Interviewer: What surface of the target does the binder cover?

Designer: A mostly helical face and the C-terminal tail of an HTH luxR-type domain-containing protein from Anaerolineaceae. The binder is an antibody Fv. Every structure and binding effect here is computed, with none measured in a laboratory.

Interviewer: The target sequence is: MTQSCLQTTHRNSTLSPAKKTTLTRRQYQCLQLTAAGLTANAIAHRLEISERMVRAHLRDARLRLDARSTAEAVYLALKQNLLE

The starting heavy chain (HC) and light chain (LC) are: VH: DVQLQESGPSLVKPSQTLSLTCSVTGDSISSGAWSWIRKFPGNRLEYMGYVDQFEMTRYNPSLKSRISITRDTSKNQYYLDLNSVTTEDTATYYCANRGLAYWGQGTLVTVSA VL: DIVLTQSPATLSVTPGNSVSLSCRASQSVLPYLHWYQQKSHESPRLLIKFVDDRESGIPSRFSGSGSGTDFTLSINSVETEDFGMYFCQQIKGGRRTFGGGTKLEIK

Computed backbone of the complex, before any changes:
């Protein structure tokens, strides 16, 4: 039934009004340390998780922010007061 | 509307620990990050550091061995401890949110024998 | 360490005239440069964030511009309430430093 496509369109996140984007604890930690100039390897060491997990958290943060790069994600997060 | 208010001693002796409290109303410190800044005689501002919602801290490297910023979310307060002060630590101390859009009124702390 | 050098240290202006305040960084900080105003006996007030993004409630006579290391705060038609100290701040890399300030005073 084609009606489910119309309902999916209603649930499109791009139609969500003015809600503030929220980062998970790990997304926040990884992005904040990236903003401070740490490499993914240094972040992994400091947070005691794998570098692959750091890169995954940064990827998810980029997707949540609709950012094309980690540098853009840092900038957008700072502009939206999601980082300090 | 968010309000920040510094409290603590106005006079501290050299070698002691300067301890200040920032009381926050109108917002919860359990989210965001919360900063301390000081202004020296002669109008020089120095960013001291912050504590965030995950208890991560970042400190000015010039202070890293002497500074501690902590918080108590049950009281909606955060704190500055600056150890081993000298007369060069005489300044007006401000608390502020991390984006520095909201500042306390500032408190003058004089370090003298 | 990123050093911000503000010039001039003092700028005297007759109300109604326009001024430009300079902030120079020892290395590129774009776009992580903010401007603050501090009047006597007041806390600092955020004016401009990220080079040119005026904070809510700040009059349009305040504007910011700049490139990599050279940044300017412009005040068109200075009003008597504008006199006081102006500071630039950089936040690149999580290190936060302020410039030494420019005092804007009545001529």
């Amino acid at each position: 039934m084609t009606q489910s496509c119309l309902q999916t369109t209603h649930r499109n996140s791009t139609l969500s009004p003015a809600k503030k984007t929220t980062l998970t604890r790990r997304q926040y930690q990884c992005l904040q340390l990236t903003a401070a100039g740490l490499t993914a390897n240094a972040i992994a060491h400091r947070l005691e998780i794998s570098e692959r997990m750091v890169r995954a958290h940064l990827r998810d943060a980029r997707l949540r922010l609709d950012a094309r790069s980690t540098a853009e994600a840092v900038y957008l997060a700072l502009k939206q007061n999601l980082l300090e | 509307d968010v309000q920040l208010q510094e409290s603590g001693p106005s006079l501290v002796k050299p070698s002691q620990t300067l301890s200040l409290t920032c009381s926050v109303t109108g917002d919860s410190i359990s989210s965001g990050a919360w900063s301390w800044i000081r202004k020296f005689p002669g109008n020089r501002l120095e960013y001291m550091g912050y504590v965030d919602q995950f208890e991560m801290t970042r400190y000015n490297p010039s202070l890293k061995s002497r500074i501690s910023i902590t918080r108590d979310t049950s009281k909606n307060q955060y704190y500055l401890d600056l150890n081993s002060v000298t007369t060069e630590d005489t300044a007006t101390y401000y608390c502020a949110n991390r984006g520095l859009a909201y500042w306390g009124q500032g408190t003058l702390v004089t370090v003298s024998a | 360490d990123i050093v911000l050098t503000q010039s001039p240290a003092t700028l005297s202006v007759t109300p109604g005239n326009s001024v430009s305040l300079s902030c120079r960084a020892s290395q590129s900080v774009l776009p992580y440069l903010h401007w603050y105003q501090q009047k006597s006996h007041e806390s600092p007030r955020l004016l401009i964030k990220f080079v040119d993004d005026r904070e809510s409630g700040i009059p349009s006579r305040f504007s910011g511009s700049g490139s990599g290391t050279d940044f300017t705060l412009s005040i068109n038609s200075v009003e008597t309430e504008d006199f006081g100290m102006y500071f630039c701040q950089q936040i690149k890399g999580g290190r936060r430093t302020f410039g030494g300030g420019t005092k804007l005073e009545i001529k």

Numbering runs sequentially along each chain. How do they sit?

Designer: HC CDR2 covers target residues from Arg25 to Ala36, including Tyr28. LC CDR1 and CDR2 cover target Tyr75, Leu78 and Lys79, and both CDR3 loops reach the target's last residue, Glu84.

Interviewer: HC Gly32, in CDR1, has no stable target contact. Does the binder do better with G32N?

Designer: Yes, predicted binding is better, and this variant becomes the reference, the design that further swaps build on and are compared with. The asparagine makes no stable contact either, and HC Tyr50 loses its hydrogen bond to target Gln32, so the contacts don't explain the gain.

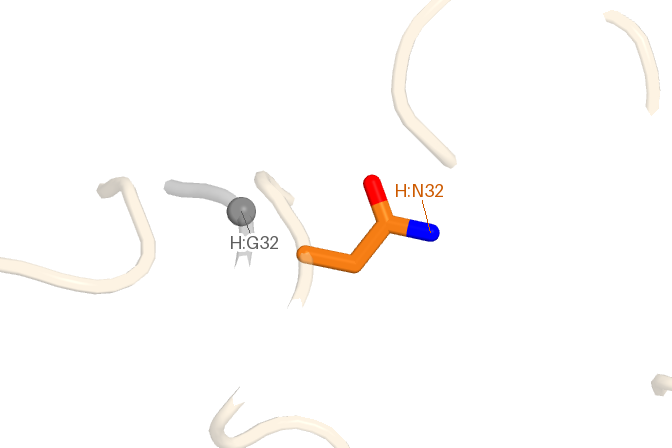
HC G32N, old side chain gray and new orange, with no target residue (blue in other close-ups) near enough to draw. Throughout, dashed lines are the polar contacts of just the one model drawn; some don't hold up in repeat predictions, and the text doesn't count them.

Interviewer: In the CDR2 loops, HC Gln53 grazes target Tyr28 and LC Glu55 has no lasting contact. Does HC Q53I + LC E55L improve affinity?

Designer: No, predicted affinity drops sharply. The binder can't be placed reliably on the target, so I can neither describe new contacts nor blame one swap.

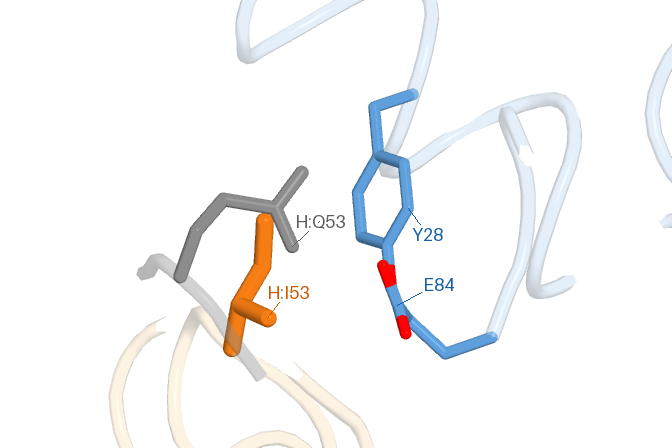
HC Q53I with target Tyr28 and Glu84.

Interviewer: HC Tyr50, in CDR2, rests against target Glu84, and LC Gly93, in CDR3, brushes target Ala35 and Ala36. Does binding rise after HC Y50F + LC G93N?

Designer: Yes, it is predicted to rise, and both swaps join the reference. HC Phe50 still meets Glu84, while LC Asn93 also brushes target Gly37. LC Gly94 gains a backbone-to-backbone hydrogen bond with target Ala35, and HC Arg98 reaches target Leu82. The hydroxyl may be dispensable and the LC loop better seated, but the effects aren't separated.

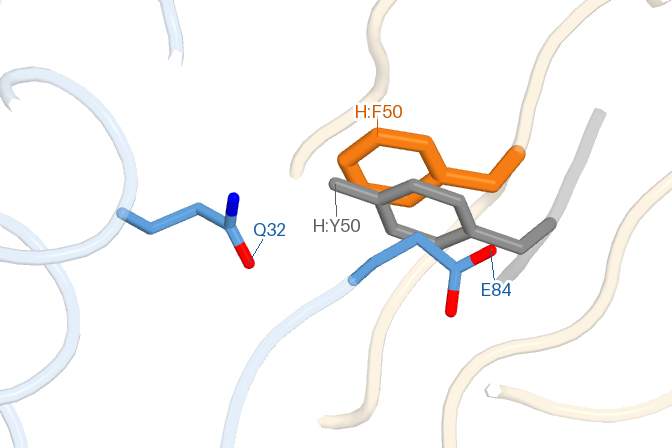
HC Y50F with target Gln32 and Glu84.

Interviewer: HC Arg98, in CDR3, hydrogen-bonds to target Tyr28, lies along Asn81 through Glu84, and forms a salt bridge with Glu84. Does R98G lose or gain affinity?

Designer: It loses predicted affinity. Glycine only skims Glu84, and LC Ile91 comes away from target Leu78. The long side chain probably holds the target's tail in a way glycine cannot.

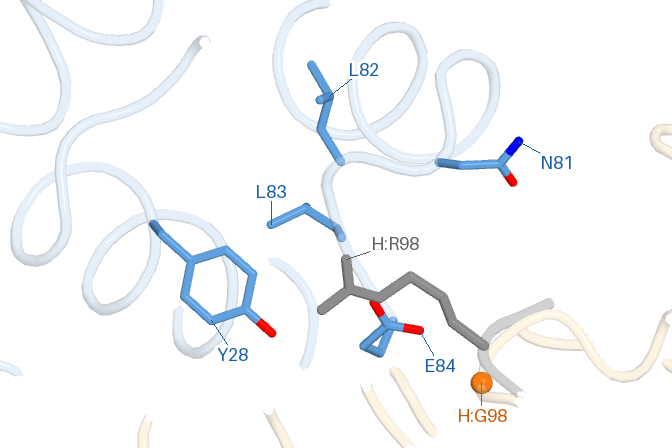
HC R98G with target Tyr28, Asn81, Leu82, Leu83 and Glu84.

Interviewer: HC Ser30, in CDR1, has no stable contact, and LC Asn93 lightly touches target Ala35 through Gly37. Is binding better with HC S30R + LC N93G?

Designer: No, it is modelled as worse. The arginine finds no partner, and the restored glycine no longer reaches Gly37. That fits a useful role for LC Asn93, though the added charge could also be responsible.

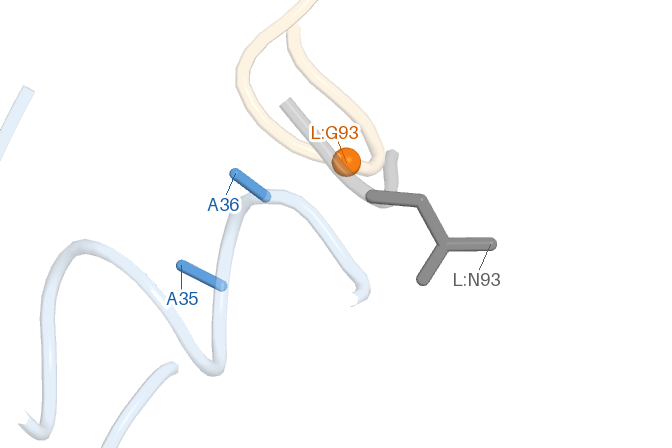
LC N93G with target Ala35 and Ala36.

Interviewer: HC Asp52, in CDR2, sits against target Tyr28 and hydrogen-bonds to it, while LC Gly94, in CDR3, has its backbone bond to target Ala35. Does HC D52S + LC G94H improve affinity?

Designer: No, computed affinity is steady, and the reference stays. Serine still touches Tyr28, but both hydrogen bonds go, as does some packing on target Leu78 and Leu83. New contacts may compensate: HC Phe54 meets target Thr24 and bonds through its backbone to Arg25, and HC Met56 reaches Tyr28.

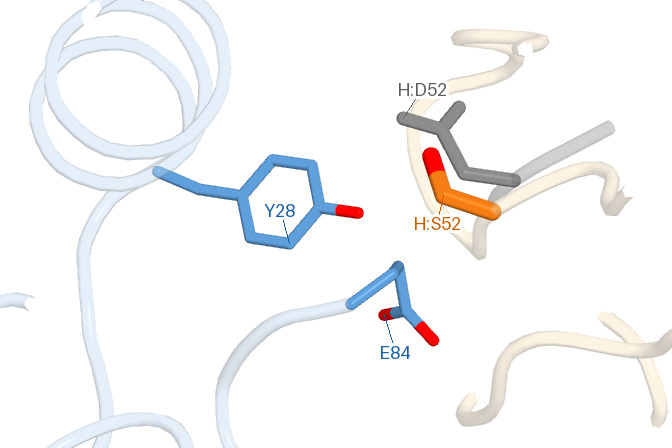
HC D52S with target Tyr28 and Glu84.

Interviewer: HC Gln53 now leans on target Tyr28, and its neighbour Phe54 on target Arg25 and Tyr28. Tell me whether binding rises after HC Q53I + HC F54W.

Designer: No, it falls steeply in the prediction, with no dependable arrangement of the complex. Both variants containing Q53I behave this way, which casts suspicion on the branched isoleucine, although neither isolates it.

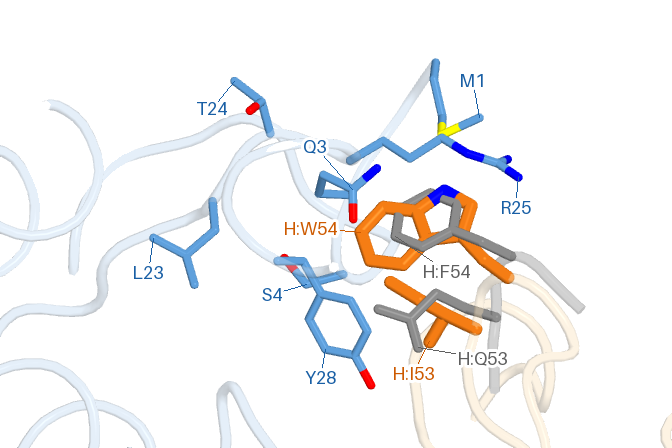
HC Q53I + HC F54W with target Met1, Gln3, Ser4, Leu23, Thr24, Arg25 and Tyr28.

Interviewer: Back to LC Gly94 and its backbone bond with target Ala35. Does G94R alone gain or lose affinity?

Designer: It loses a great deal of predicted affinity. The arginine holds no stable contact, HC Arg98 loses target Leu82 and its Glu84 salt bridge, and LC Ile91 leaves target Leu78, though HC Gly99 gains a backbone bond to Glu84. The histidine variant also gives up the Ala35 bond, so I suspect the long, positive side chain itself.

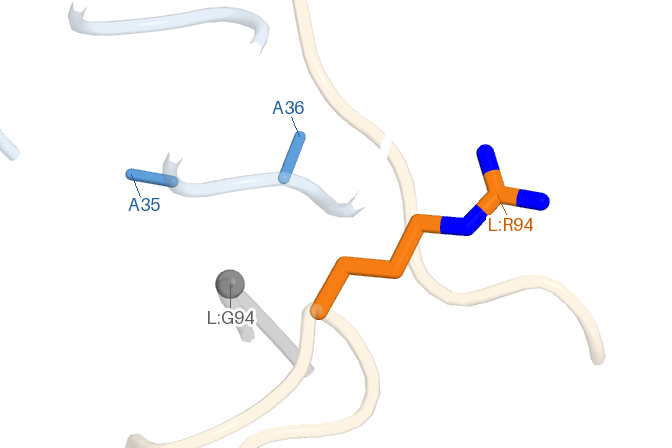
LC G94R with target Ala35 and Ala36.

Interviewer: HC Arg58, in CDR2, lies against target Ala36. Does the antibody bind better with R58L?

Designer: Yes, it is predicted to, and this becomes the reference. Leucine touches both target Leu33 and Ala36, a nonpolar patch that likely suits it better than a charged group. HC Phe50 reaches target Gln32, HC Arg98 bonds to the target's Leu82 backbone, and the HC Gly99 backbone bonds to target Glu84. In exchange, Glu84 loses its packing with HC Ala33 and its salt bridge with HC Arg98.

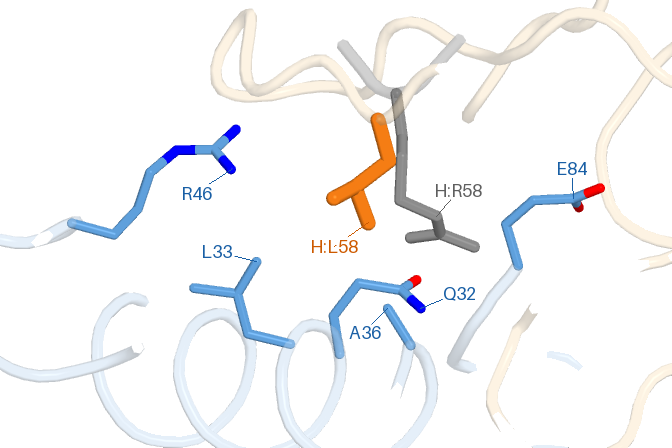
HC R58L with target Gln32, Leu33, Ala36, Arg46 and Glu84.

Interviewer: LC Asp53, in CDR2, forms a salt bridge with target Lys79. Does D53E improve affinity?

Designer: No, expected affinity holds steady, so aspartate stays. Glutamate makes the same bridge, and its extra length seems to add nothing.

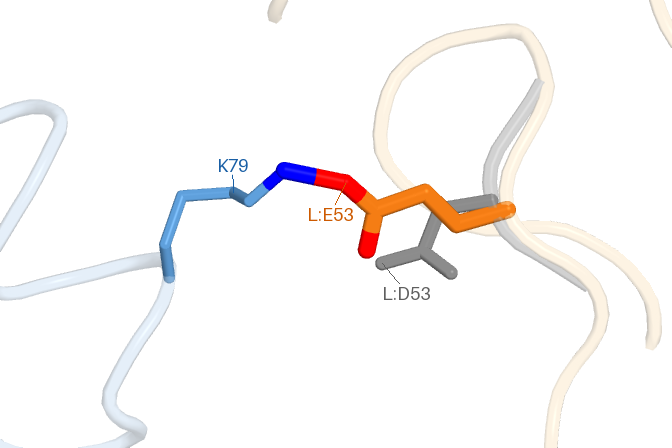
LC D53E with target Lys79.

Interviewer: HC Gln53 still rests on target Tyr28. Does binding rise after Q53R?

Designer: No, modelled binding falls a long way. Arginine keeps the Tyr28 contact and HC Ala33 regains target Glu84, but HC Leu58 loses target Leu33, and HC Arg98 loses target Asn81 and the Leu82 backbone bond. Extra bulk or charge here may shift the surrounding interface.

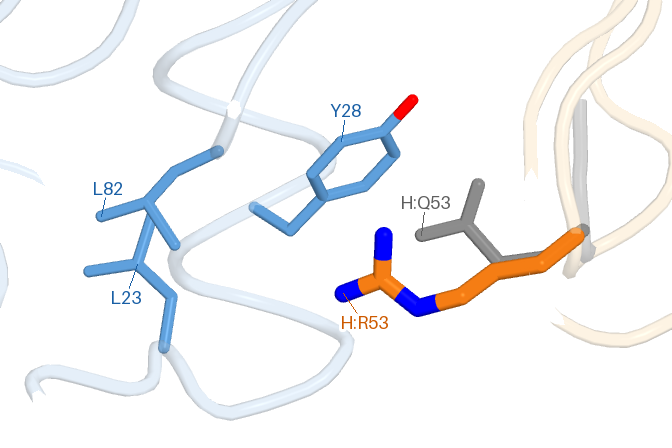
HC Q53R with target Leu23, Tyr28 and Leu82.

Interviewer: HC Ala33, in CDR1, just reaches target Glu84, and HC Leu58 covers target Leu33 and Ala36. Does HC A33I + HC L58R lose or gain affinity?

Designer: It loses heavily in the prediction. Isoleucine meets target Tyr28, Leu83 and Glu84, but HC Arg58 keeps only Ala36. HC Met56 also leaves Leu33, HC Thr57 loses a backbone bond to target Arg46, and HC Arg98 moves its hydrogen bond from the target's Leu82 backbone to Asn81. Undoing the helpful leucine probably explains part of the loss; the isoleucine's share is unknown.

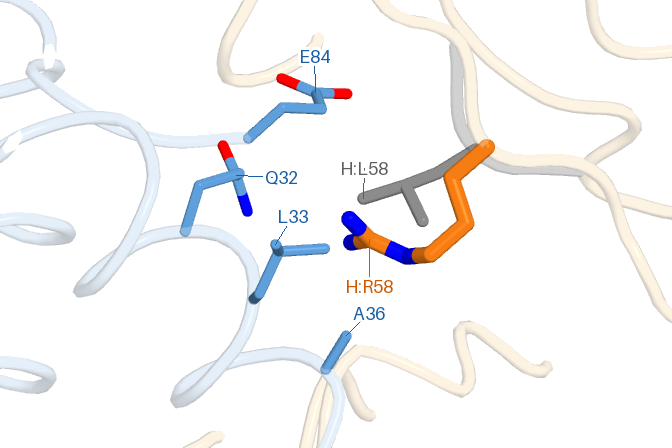
HC L58R, with the old binder laid onto the new pose, beside target Gln32, Leu33, Ala36 and Glu84.

Interviewer: HC Phe54 lies on target Arg25 and Tyr28, and HC Leu100, in CDR3, hardly reaches target Glu84. Is binding better with HC F54Y + HC L100K?

Designer: Yes, computed binding is better, and both enter the reference. Tyrosine keeps the ring's contacts, and lysine forms a salt bridge with Glu84. That glutamate loses a hydrogen bond from HC Ser35 and packing from HC Arg98, which also gives up its bond to target Leu82. Charge pairing at the acidic tail is a plausible cause, but the tyrosine may contribute.

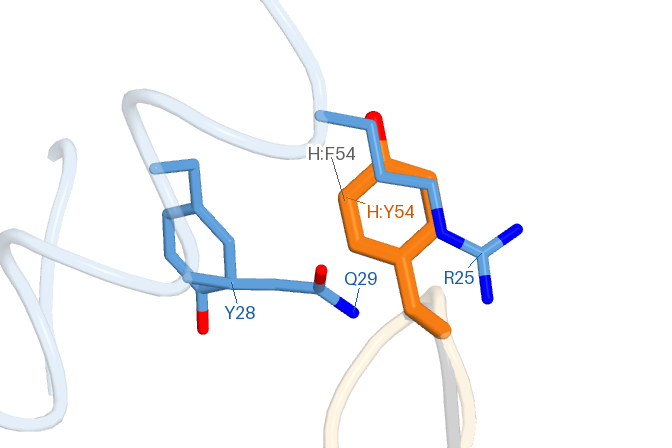
HC F54Y with target Arg25, Tyr28 and Gln29.

Interviewer: LC Asp53 still pairs with target Lys79. Does affinity improve with D53P?

Designer: No, predicted affinity is steady, and the swap isn't kept. Proline has no lasting contact, while LC Lys49 gains a hydrogen bond to target Asn81. Either that compensates or the bridge is worth little.

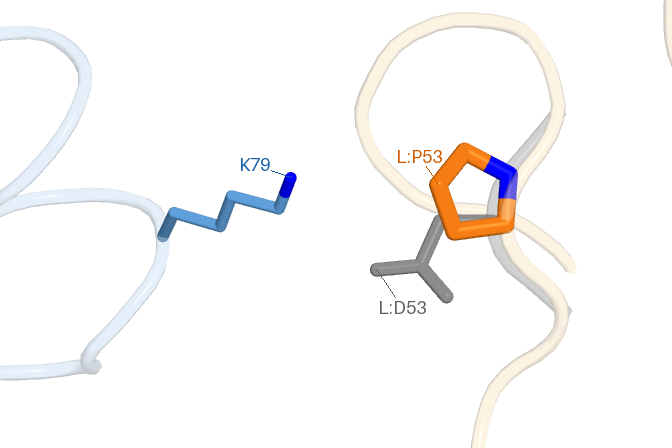
LC D53P with target Lys79.

Interviewer: Starting from that same salt bridge, does binding rise after LC D53E on the current reference?

Designer: No, it stays flat in the prediction, and the reference stands. Glutamate keeps the bridge and adds packing against target Lys79, apparently too little to matter.

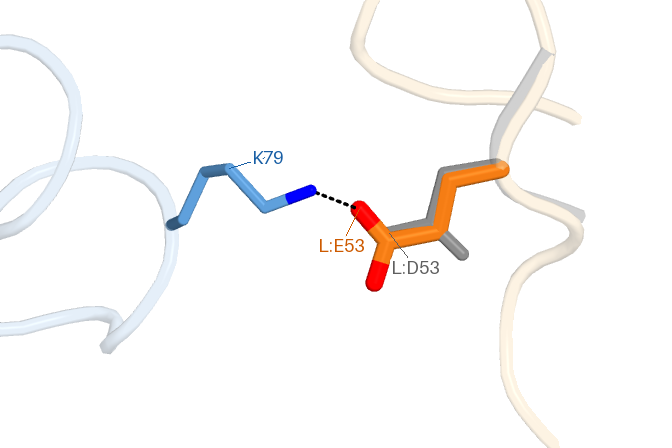
LC D53E with target Lys79.

Interviewer: And does replacing the bridging aspartate, as LC D53Y, lose or gain affinity?

Designer: Neither, as modelled, so aspartate remains. Tyrosine lies against target Lys79 without a bridge, and LC Tyr32 loses target Tyr75. The charge pair looks dispensable.

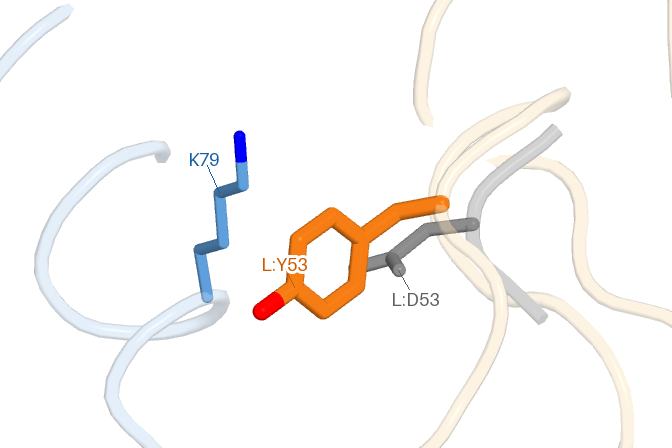
LC D53Y with target Lys79.

Interviewer: LC Gly94 retains its backbone bond to target Ala35. Does the antibody bind better with G94L?

Designer: No, predicted binding is about the same, and glycine stays. Leucine trades the bond for contact with target Ala36, and LC Arg96 loses its packing on target Glu84. The nonpolar contact may offset those losses.

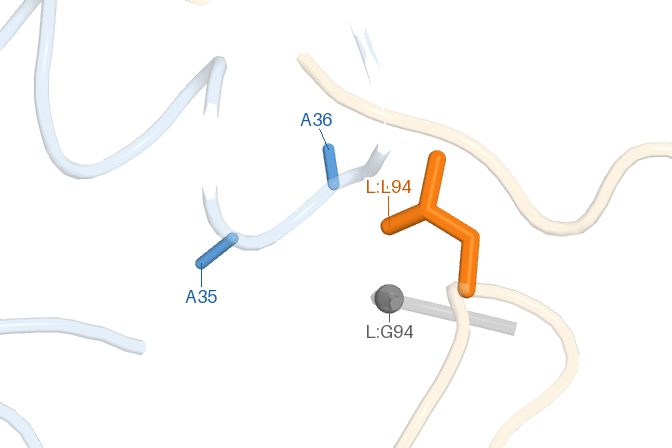
LC G94L with target Ala35 and Ala36.

Interviewer: Which design comes out best overall?

Designer: The one carrying HC G32N + HC Y50F + HC F54Y + HC R58L + HC L100K + LC G93N. It is predicted to bind far better than the start, with a confidently modelled interface. Its sequence is: VH: DVQLQESGPSLVKPSQTLSLTCSVTGDSISSNAWSWIRKFPGNRLEYMGFVDQYEMTLYNPSLKSRISITRDTSKNQYYLDLNSVTTEDTATYYCANRGKAYWGQGTLVTVSA VL: DIVLTQSPATLSVTPGNSVSLSCRASQSVLPYLHWYQQKSHESPRLLIKFVDDRESGIPSRFSGSGSGTDFTLSINSVETEDFGMYFCQQIKNGRRTFGGGTKLEIK

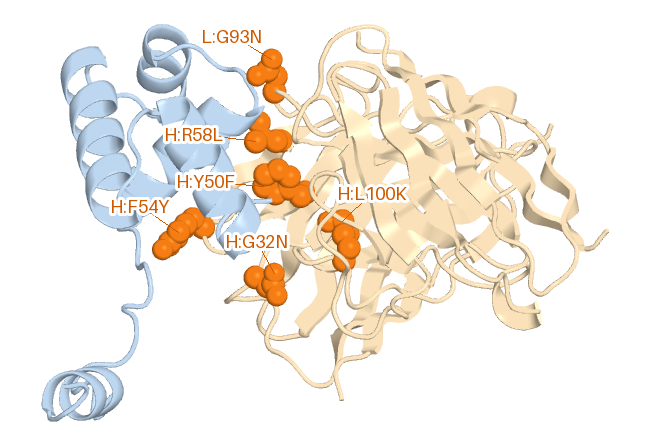
The whole final complex, target pale blue and binder pale orange, with side chains that differ from the start as orange spheres.

Interviewer: What does this target want from a binder?

Designer: The predictions favor HC CDR2 gathered around target Tyr28, with glutamine at HC 53 and an aromatic ring at HC 54 that also covers target Arg25. They favor nonpolar side chains over target Leu33 and Ala36, most clearly leucine at HC 58, with HC Met56 alongside. The target's tail suits long, positive side chains: HC Arg98 along Asn81 to Leu83, and HC Lys100 paired with Glu84, though the lysine's benefit is seen only together with HC Tyr54. LC Pro31, Tyr32 and Phe50 supply rings over target Tyr75 and Leu78, but no variant changes them.

LC 53 is permissive, and LC 94 accepts glycine or leucine. The predictions disfavor stripping the side chain from HC 98 and placing arginine at HC 53, HC 58 or LC 94. Isoleucine at HC 53 is probably best avoided too.